User: The target is a galectin from Culicinae mosquitoes, possibly a single domain of the protein.

Target sequence: MSDRAFRAYLPTKPKSGDEILLRAKLKDDAVRFSVNFCLSRPEGISECHSPPHIAYHFRTDFFDNEESVTIHNWKNGGFWQAEIEEPNNWISDRSAVFCLIFRFHEEYIKVFAEDTQHTPDYEFEHQYPMEAIKMIELWDDFEYVEELTFKYNRS

Starting minibinder sequence: MKTLIKEINVDKPFRDLEYLVKIAKEFMKSEGISKPDEIIIRPDEDNPDGSKIIITIDIEELEN

In silico complex, binder last:
Amino acid sequence: MSDRAFRAYLPTKPKSGDEILLRAKLKDDAVRFSVNFCLSRPEGISECHSPPHIAYHFRTDFFDNEESVTIHNWKNGGFWQAEIEEPNNWISDRSAVFCLIFRFHEEYIKVFAEDTQHTPDYEFEHQYPMEAIKMIELWDDFEYVEELTFKYNRS
Amino acid sequence: MKTLIKEINVDKPFRDLEYLVKIAKEFMKSEGISKPDEIIIRPDEDNPDGSKIIITIDIEELEN
Repeated sequence: MSDRAFRAYLPTKPKSGDEILLRAKLKDDAVRFSVNFCLSRPEGISECHSPPHIAYHFRTDFFDNEESVTIHNWKNGGFWQAEIEEPNNWISDRSAVFCLIFRFHEEYIKVFAEDTQHTPDYEFEHQYPMEAIKMIELWDDFEYVEELTFKYNRS
Repeated sequence: MKTLIKEINVDKPFRDLEYLVKIAKEFMKSEGISKPDEIIIRPDEDNPDGSKIIITIDIEELEN
């Protein structure tokens, strides 16, 4: 058995104004997916396990006959912290390509469902320094990625 | 605006993000780019089986 995430090191250290746009397709029968922004992986950790330090965890759980939920959390030393749960207002159609945009800010990671919005749909206060984020991971029921775009704020 | 484009043939589109991002970084380095405006990784629209990936690096040139 080997389950592994779709995983990539970020091209550069994040700084305020930088943005990551993800367009992706879940499996038609997806029951959940997660996006992790992680610190460096310690040596010896299996690629089938998430790293012990996750700066921001975005997860959506789907239920066929119940309201889907989205979870925001972070992971410190292998332990999940106090999660925030909301109704899923992010992905309504598992058969369609969806978009998530993560914009880095001094105090928050701002999250948007559409690239034309000025107001974020969620803001997650940094728990680790923003510049310590090294990787993005896509876990669980992703089928494929349609676009991964890194936008940079030039100063 | 200066746009650099790299085309990559793959067995399966967008299942090996680590490889694709690594190629994008190596492409930037070989071209002497340290501060792009955008790095875009997506399938070639003209290749419906998804076997070709397009990496686009956009850099705003300030000529005035």

Reply: All structures and outcomes here come from computation, and none from experiment.

User: For the Pro36Lys/Asp37Glu variant, which way does binding move, if at all?

Reply: Sharply downward, by prediction. Binder loop residue 36 still touches target Tyr152, and strand residue 37 keeps its backbone hydrogen bond to it, but Glu37 lacks the salt bridge Asp37 makes with target Arg154. Losing proline may also loosen the loop. Neither substitution can be singled out, and the starting design remains the running best.

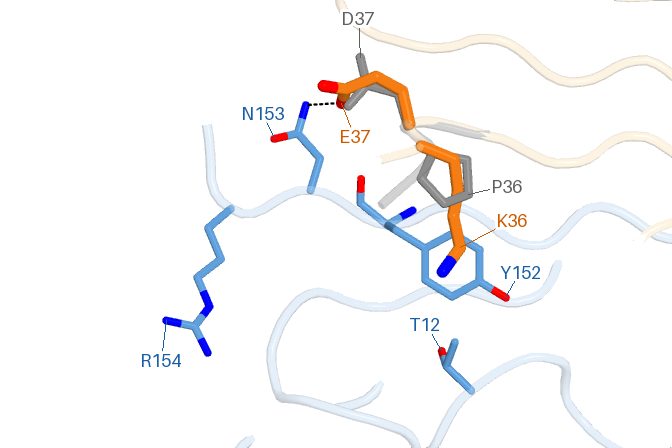
Pro36Lys/Asp37Glu near target Tyr152 and Arg154, with old side chains in gray, new ones in orange and target residues in blue. Throughout, dashed lines are the polar contacts of just the one model drawn; some don't hold up in repeat predictions, and the text doesn't count them.

User: Arg15Leu: good idea or bad idea for binding?

Reply: Neither, really, as predicted binding holds steady. Arg15, in a binder loop, rests against target Phe6, whereas leucine only grazes that ring. The arginine's contact seems to contribute little, and Arg15 stays.

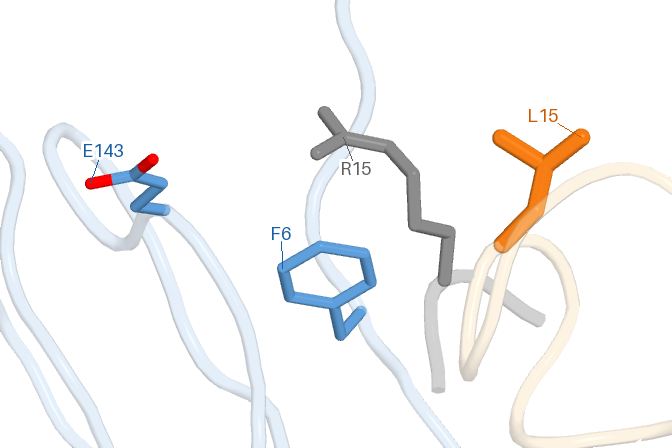
Arg15Leu with target Phe6 and Glu143.

User: If you tried Lys29Glu, what outcome would you anticipate?

Reply: Essentially no change in computed binding. This binder helix position makes no lasting contact with the target as either residue, which probably explains why reversing its charge matters so little. The substitution is not kept.

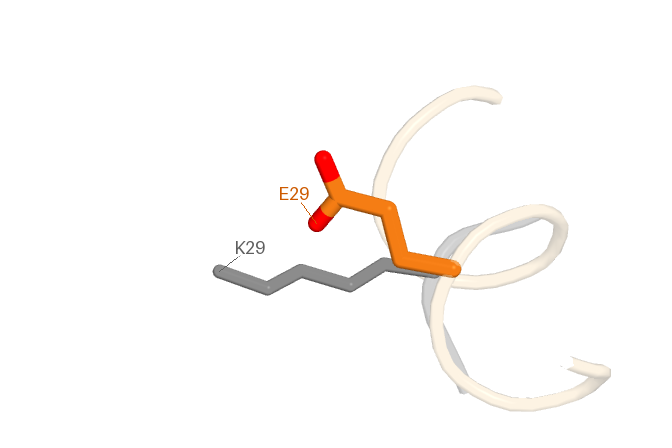
Lys29Glu, with no target residue close enough to be drawn.

User: Does the Lys25Val variant retain less affinity than the running best?

Reply: No, it is predicted to hold more. Both side chains reach from the binder's helix to target Pro11. A compact, nonpolar valine plausibly suits the proline ring better than a flexible, charged lysine does. This variant becomes the running best.

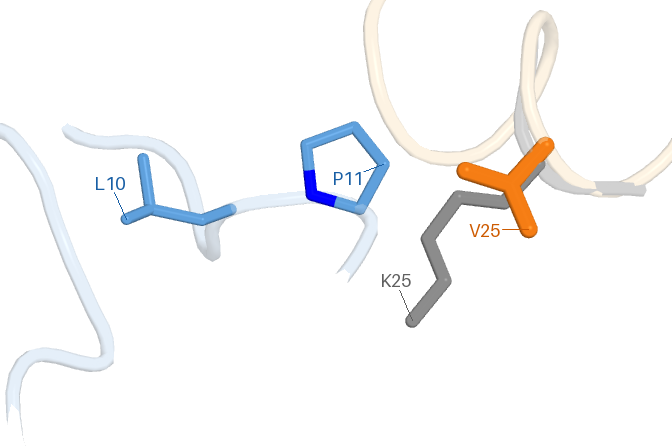
Lys25Val beside target Leu10 and Pro11.

User: In which direction, if any, does Asp37Glu/Pro43Ile shift binding?

Reply: Upward: modelled binding improves. At the end of the binder's strand, Pro43 only leans on target Glu146, while Ile43 forms a backbone hydrogen bond with it and touches target Val145. Isoleucine has the backbone NH that proline lacks, so it may extend the pairing between the two proteins' strands. Binder Glu37 again gives up the salt bridge to target Arg154, so that bridge appears dispensable. The credit cannot be divided, and both substitutions join the running best.

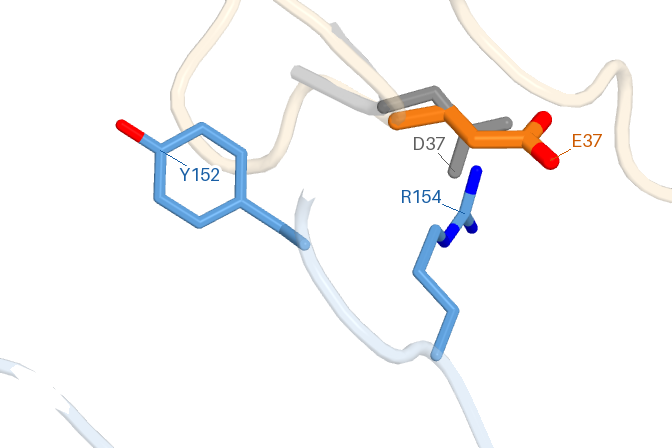
The Asp37Glu substitution with target Tyr152 and Arg154.

User: Is Leu17Val/Arg42Lys a good or a bad idea?

Reply: A bad one by prediction, since binding drops. Leu17, on the binder's helix, lies against target Phe6 and Val145, but valine merely brushes Phe6. On the binder's strand, Lys42 stays beside target Glu147 without the salt bridge Arg42 makes. Either loss could matter, and neither substitution is kept.

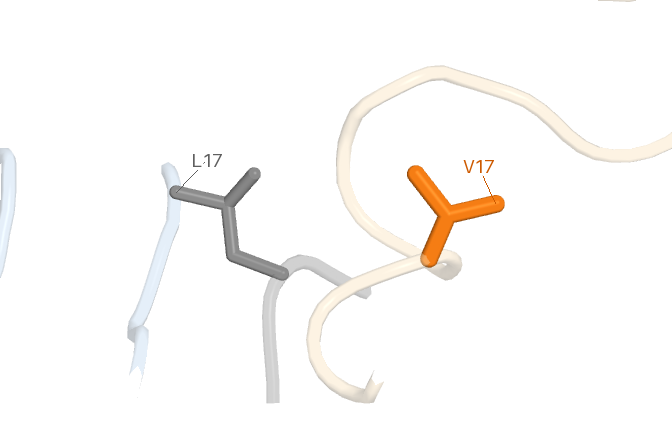
Leu17Val, with the old binder laid onto the new pose and no target residue close enough to be drawn.

User: What would you expect from Ile40Phe?

Reply: A decline in predicted binding. Either side chain lies across target Glu147 and Thr149, so the ring finds no new partner, and binder Arg15 loses a hydrogen bond to the backbone of target Arg4. Beta-branched isoleucine favors strands and may hold this one in shape better. Ile40 stays.

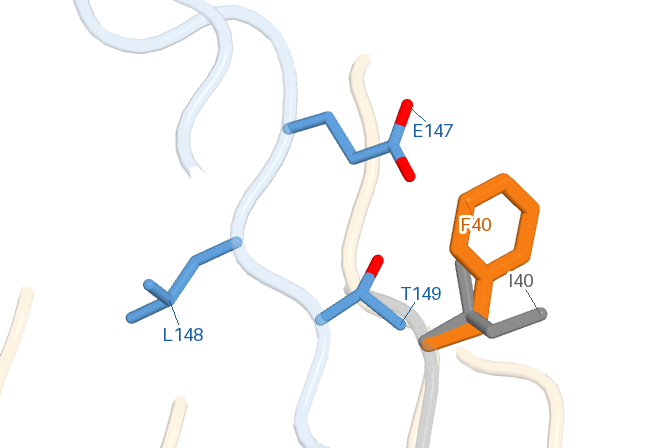
Ile40Phe with target Glu147, Leu148 and Thr149.

User: Is affinity any lower with Lys35Arg than in the running best?

Reply: No, it is computed to be about the same. Lys35, in a binder loop, has no persistent partner on the target, and arginine just skims target Arg154. So faint an encounter between like charges offers little, and the running best is unchanged.

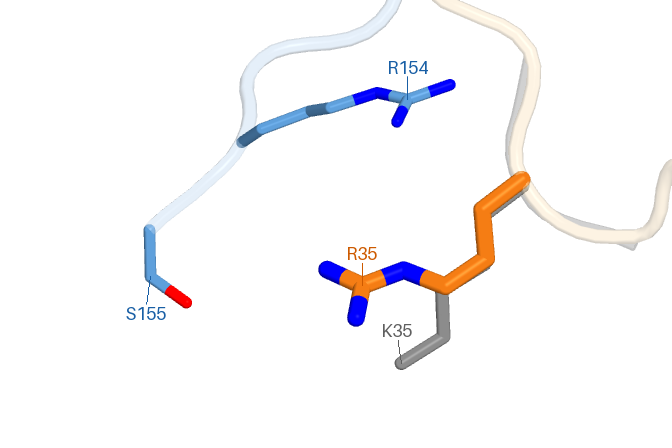
Lys35Arg near target Arg154 and Ser155.

User: For Leu17Val alone, what is the direction of any change in binding?

Reply: Downward: predicted binding deteriorates. Binder Val17 reaches target Phe6 and Val145 this time, but the contact between binder Ile43 and target Val145 disappears, as does binder Arg15's hydrogen bond to target Arg4. The shorter side chain probably fills this hydrophobic patch less well. It costs something even without Arg42Lys, so Leu17 is retained.

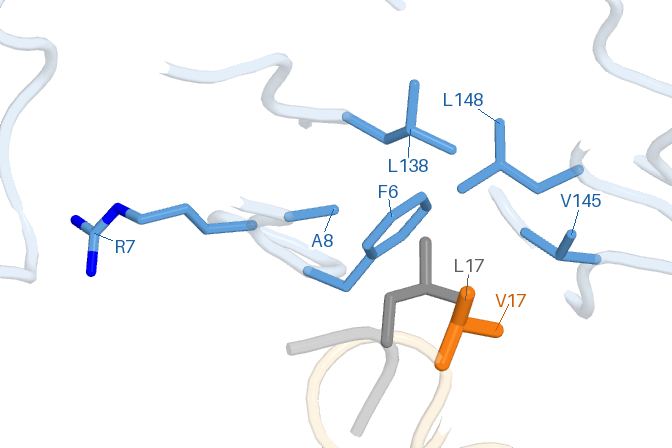
Leu17Val with target Phe6, Ala8, Leu138, Val145 and Leu148.

User: Val21Arg: good or bad for binding?

Reply: Bad, with a steep predicted drop. Val21, on the binder's helix, nestles among target Ala8, Pro11 and Phe150. Arginine keeps those neighbors and adds a hydrogen bond to the backbone of target Tyr9, but binder Val25 loses touch with target Pro11. A long, charged side chain likely crowds this nonpolar site, outweighing the new bond. Val21 stays.

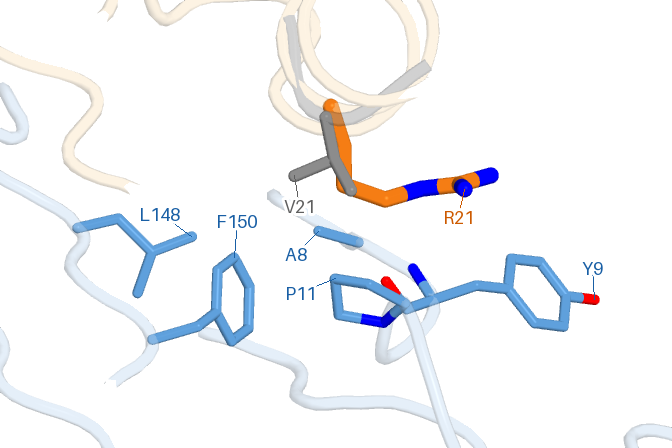
Val21Arg among target Ala8, Tyr9, Pro11 and Phe150.

User: If the binder carried Leu62Val, what would you anticipate?

Reply: Much the same modelled binding. Position 62, in the binder's tail, engages the target with neither side chain, so trimming it leaves the interface as it is. The substitution is not carried forward.

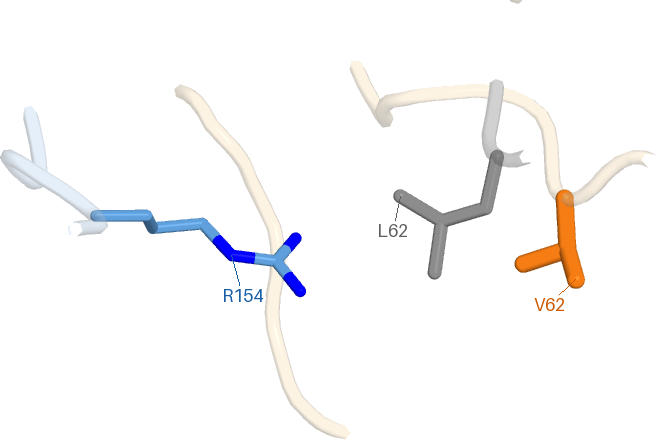
Leu62Val with target Arg154.

User: Does the Glu37Val variant have less affinity than the running best?

Reply: No, its predicted affinity is about equal. Valine makes the same backbone hydrogen bond to target Tyr152 as glutamate does. This binder position seems to work through its main chain, with no need for a negative charge. Glu37 remains.

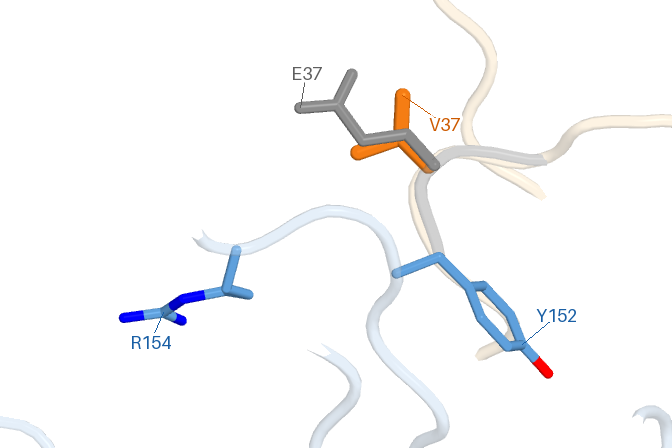
Glu37Val with target Tyr152 and Arg154.

User: Which way, if either, does binding go with Glu18Leu/Leu62Phe?

Reply: Down, according to the prediction. Leu18, on the binder's helix, keeps the backbone hydrogen bond to target Arg7 and adds contacts with target Arg7, Ala8 and Tyr9, while binder Phe62 stays clear of the target. Binder Arg15 loses its hydrogen bond to target Arg4, but the contacts do not clearly explain the decline or assign it to either substitution. Both are dropped.

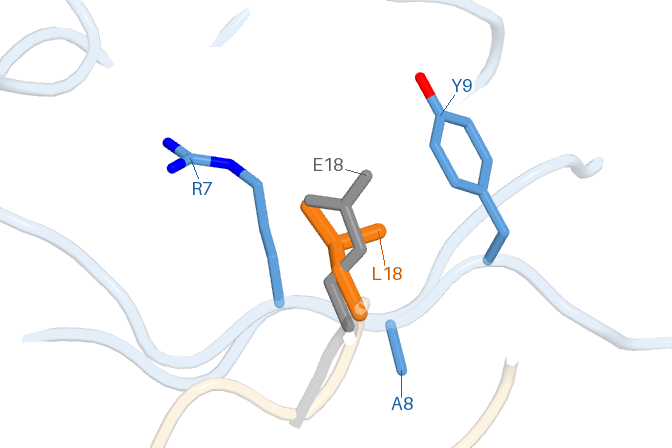
The Glu18Leu substitution with target Arg7, Ala8 and Tyr9.

User: Is Arg15Gln a good idea or a bad one?

Reply: A good one, as predicted affinity rises. Binder Arg15 by now has a salt bridge to target Asp3 and hydrogen bonds to the backbone of target Arg4 and Glu143. Glutamine trades these for main-chain pairing with target Asp3 and Ala5 and a hydrogen bond to the backbone of target Val145, while sitting against target Arg4, Phe6 and Tyr144. Binder Asp16 and Leu17 also gain backbone bonds, to target Asp3 and Ala5 respectively.

The amide, which leucine lacks, seems to anchor the loop so that the target's N-terminal segment can lie along it. This is the new running best.

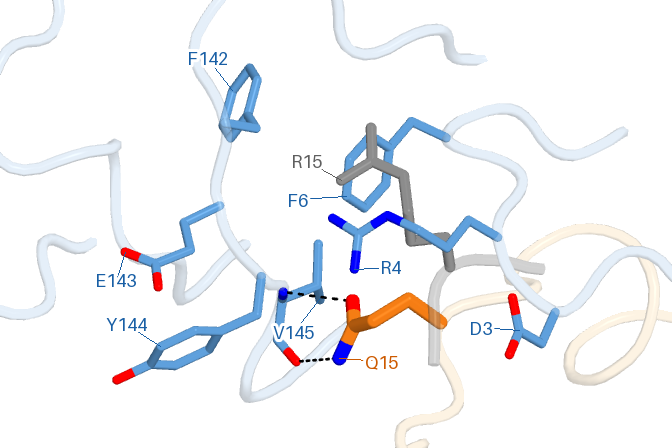
Arg15Gln with target Asp3, Arg4, Phe6, Tyr144 and Val145.

User: What outcome would you expect for Ile41Phe/Glu63Leu?

Reply: A large decline in computed binding. Phe41 preserves the binder strand's backbone bond to target Leu148 and adds side-chain contact with target Leu148 and Phe150, yet binder Phe14 and Gln15 lose their hold on target Asp3. The bulky ring may shift how the binder sits. Binder position 63 touches the target neither before nor after, though its effect is not separated. Neither substitution is kept.

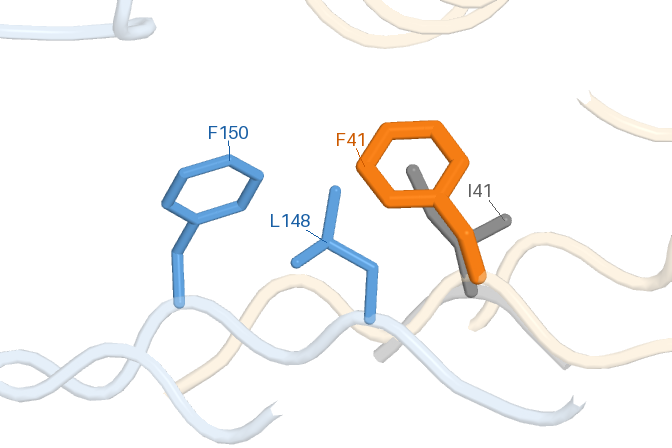
The Ile41Phe substitution with target Leu148 and Phe150.

User: Does Asp16Leu leave less affinity than the running best has?

Reply: Yes, far less is predicted. Asp16, in the loop just before the binder's helix, touches target Asp3 and shares a backbone hydrogen bond with it. Leucine makes no stable contact, and binder Phe14 and Gln15 let go of target Asp3 too. Aspartate often caps the start of a helix, so it may set the loop's shape for this pairing. Asp16 stays.

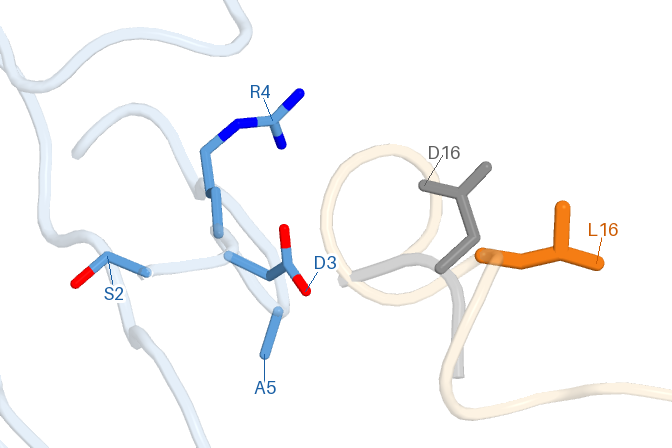
Asp16Leu with target Ser2, Asp3, Arg4 and Ala5.

User: For Gln15His, what is the direction of any change?

Reply: Downward, with weaker binding expected. Of glutamine's many partners, histidine keeps only target Phe6, and binder Asp16 and Leu17 lose their backbone bonds to target Asp3 and Ala5. The ring is polar, but presumably lacks the reach and geometry to bond with the backbone of target Val145. Gln15 is retained.

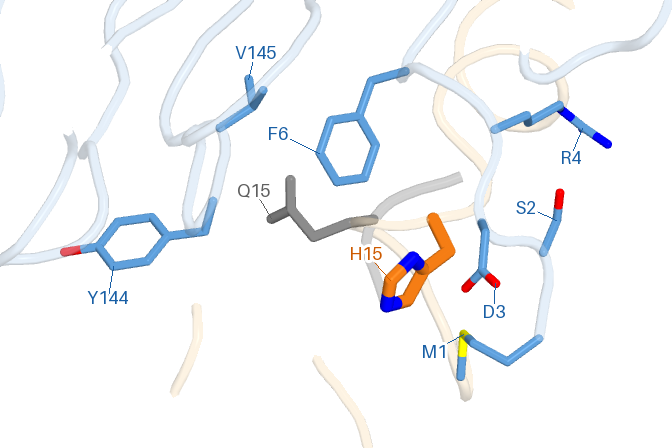
Gln15His with target Asp3, Arg4, Phe6, Tyr144 and Val145.

User: Phe14Trp/Asp16Pro: good idea or bad?

Reply: Bad in the model, where binding falls. In the binder's loop, Phe14 touches target Asp3, whereas tryptophan lies against target Phe6, Glu143 and Tyr144. Pro16 has no lasting contact, and binder Gln15 loses its backbone bonds to target Asp3 and Ala5. This resembles Asp16Leu and fits a need for aspartate, although the tryptophan's share is unknown. The running best stands.

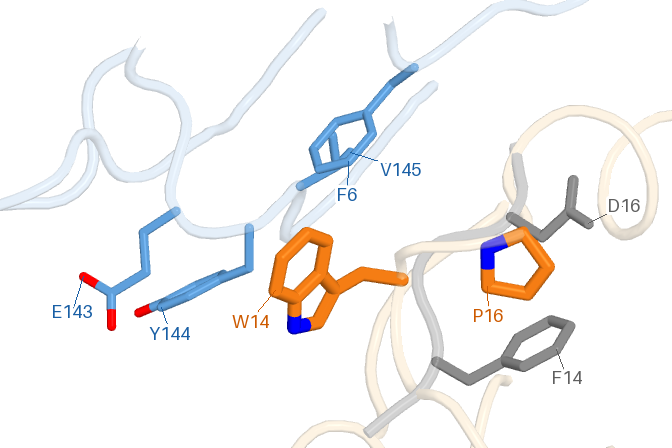
Phe14Trp/Asp16Pro with target Phe6, Glu143, Tyr144 and Val145, the old binder laid onto the new pose.

User: If you tried Ile41Leu/Glu63Met, what would you anticipate?

Reply: A marked decline in predicted binding. Binder Leu41 keeps the backbone bond to target Leu148 and adds side-chain contact with it, while binder Met63 stays off the target. As with Phe41, binder Phe14 and Gln15 come away from target Asp3. Isoleucine's beta-branched shape may matter here, but both variants also remove binder Glu63, so the cause stays uncertain. Neither substitution is adopted.

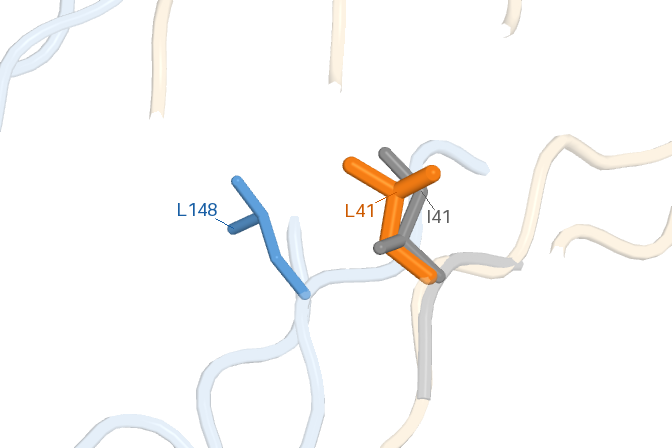
The Ile41Leu substitution with target Leu148.

User: Which design is best overall?

Reply: The one carrying Arg15Gln/Lys25Val/Asp37Glu/Pro43Ile. It is predicted to bind far better than the starting design, and its interface is modelled with confidence.

Final sequence: MKTLIKEINVDKPFQDLEYLVKIAVEFMKSEGISKPEEIIIRIDEDNPDGSKIIITIDIEELEN

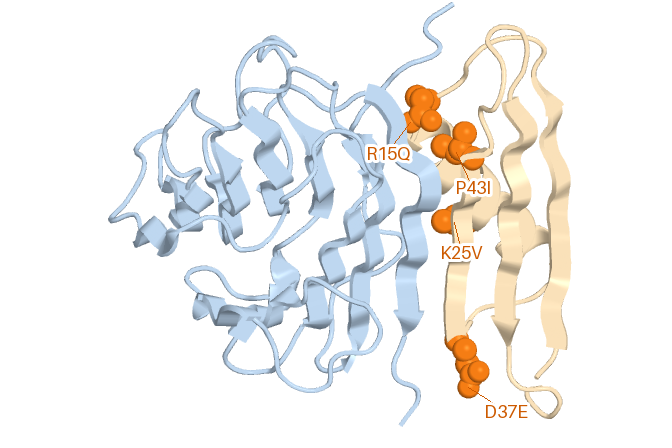
The whole final complex, with the target pale blue, the binder pale orange and side chains that differ from the start as orange spheres.

User: What does this target want from a binder?

Reply: The predictions favor three features. One is a strand that pairs with the target's own, through backbone bonds from binder residues 37, 39, 41 and 43 to target Tyr152, Phe150, Leu148 and Glu146. Isoleucine is the favored choice at 40 and probably at 41 and 43, while 37 accepts glutamate or valine. Binder Arg42 offers a salt bridge to target Glu147, though its value is not isolated.

Another is a nonpolar helix face with closely fitted side chains: binder Leu17 against target Phe6 and Val145, binder Val21 among target Ala8, Pro11 and Phe150, and binder Val25 on target Pro11.

The third is a polar loop, with binder Gln15 and Asp16 holding the backbone of the target's N-terminal segment around Asp3.

The predictions argue against a long, charged residue at binder position 21, a shorter one at 17, an aromatic ring at 40, and replacing Gln15 or Asp16. Single substitutions at peripheral binder positions 29, 35 and 62 make little difference. Extra contacts alone are a poor guide, since several variants gain them while losing hydrogen bonds to the target's N-terminal backbone and are predicted to bind worse.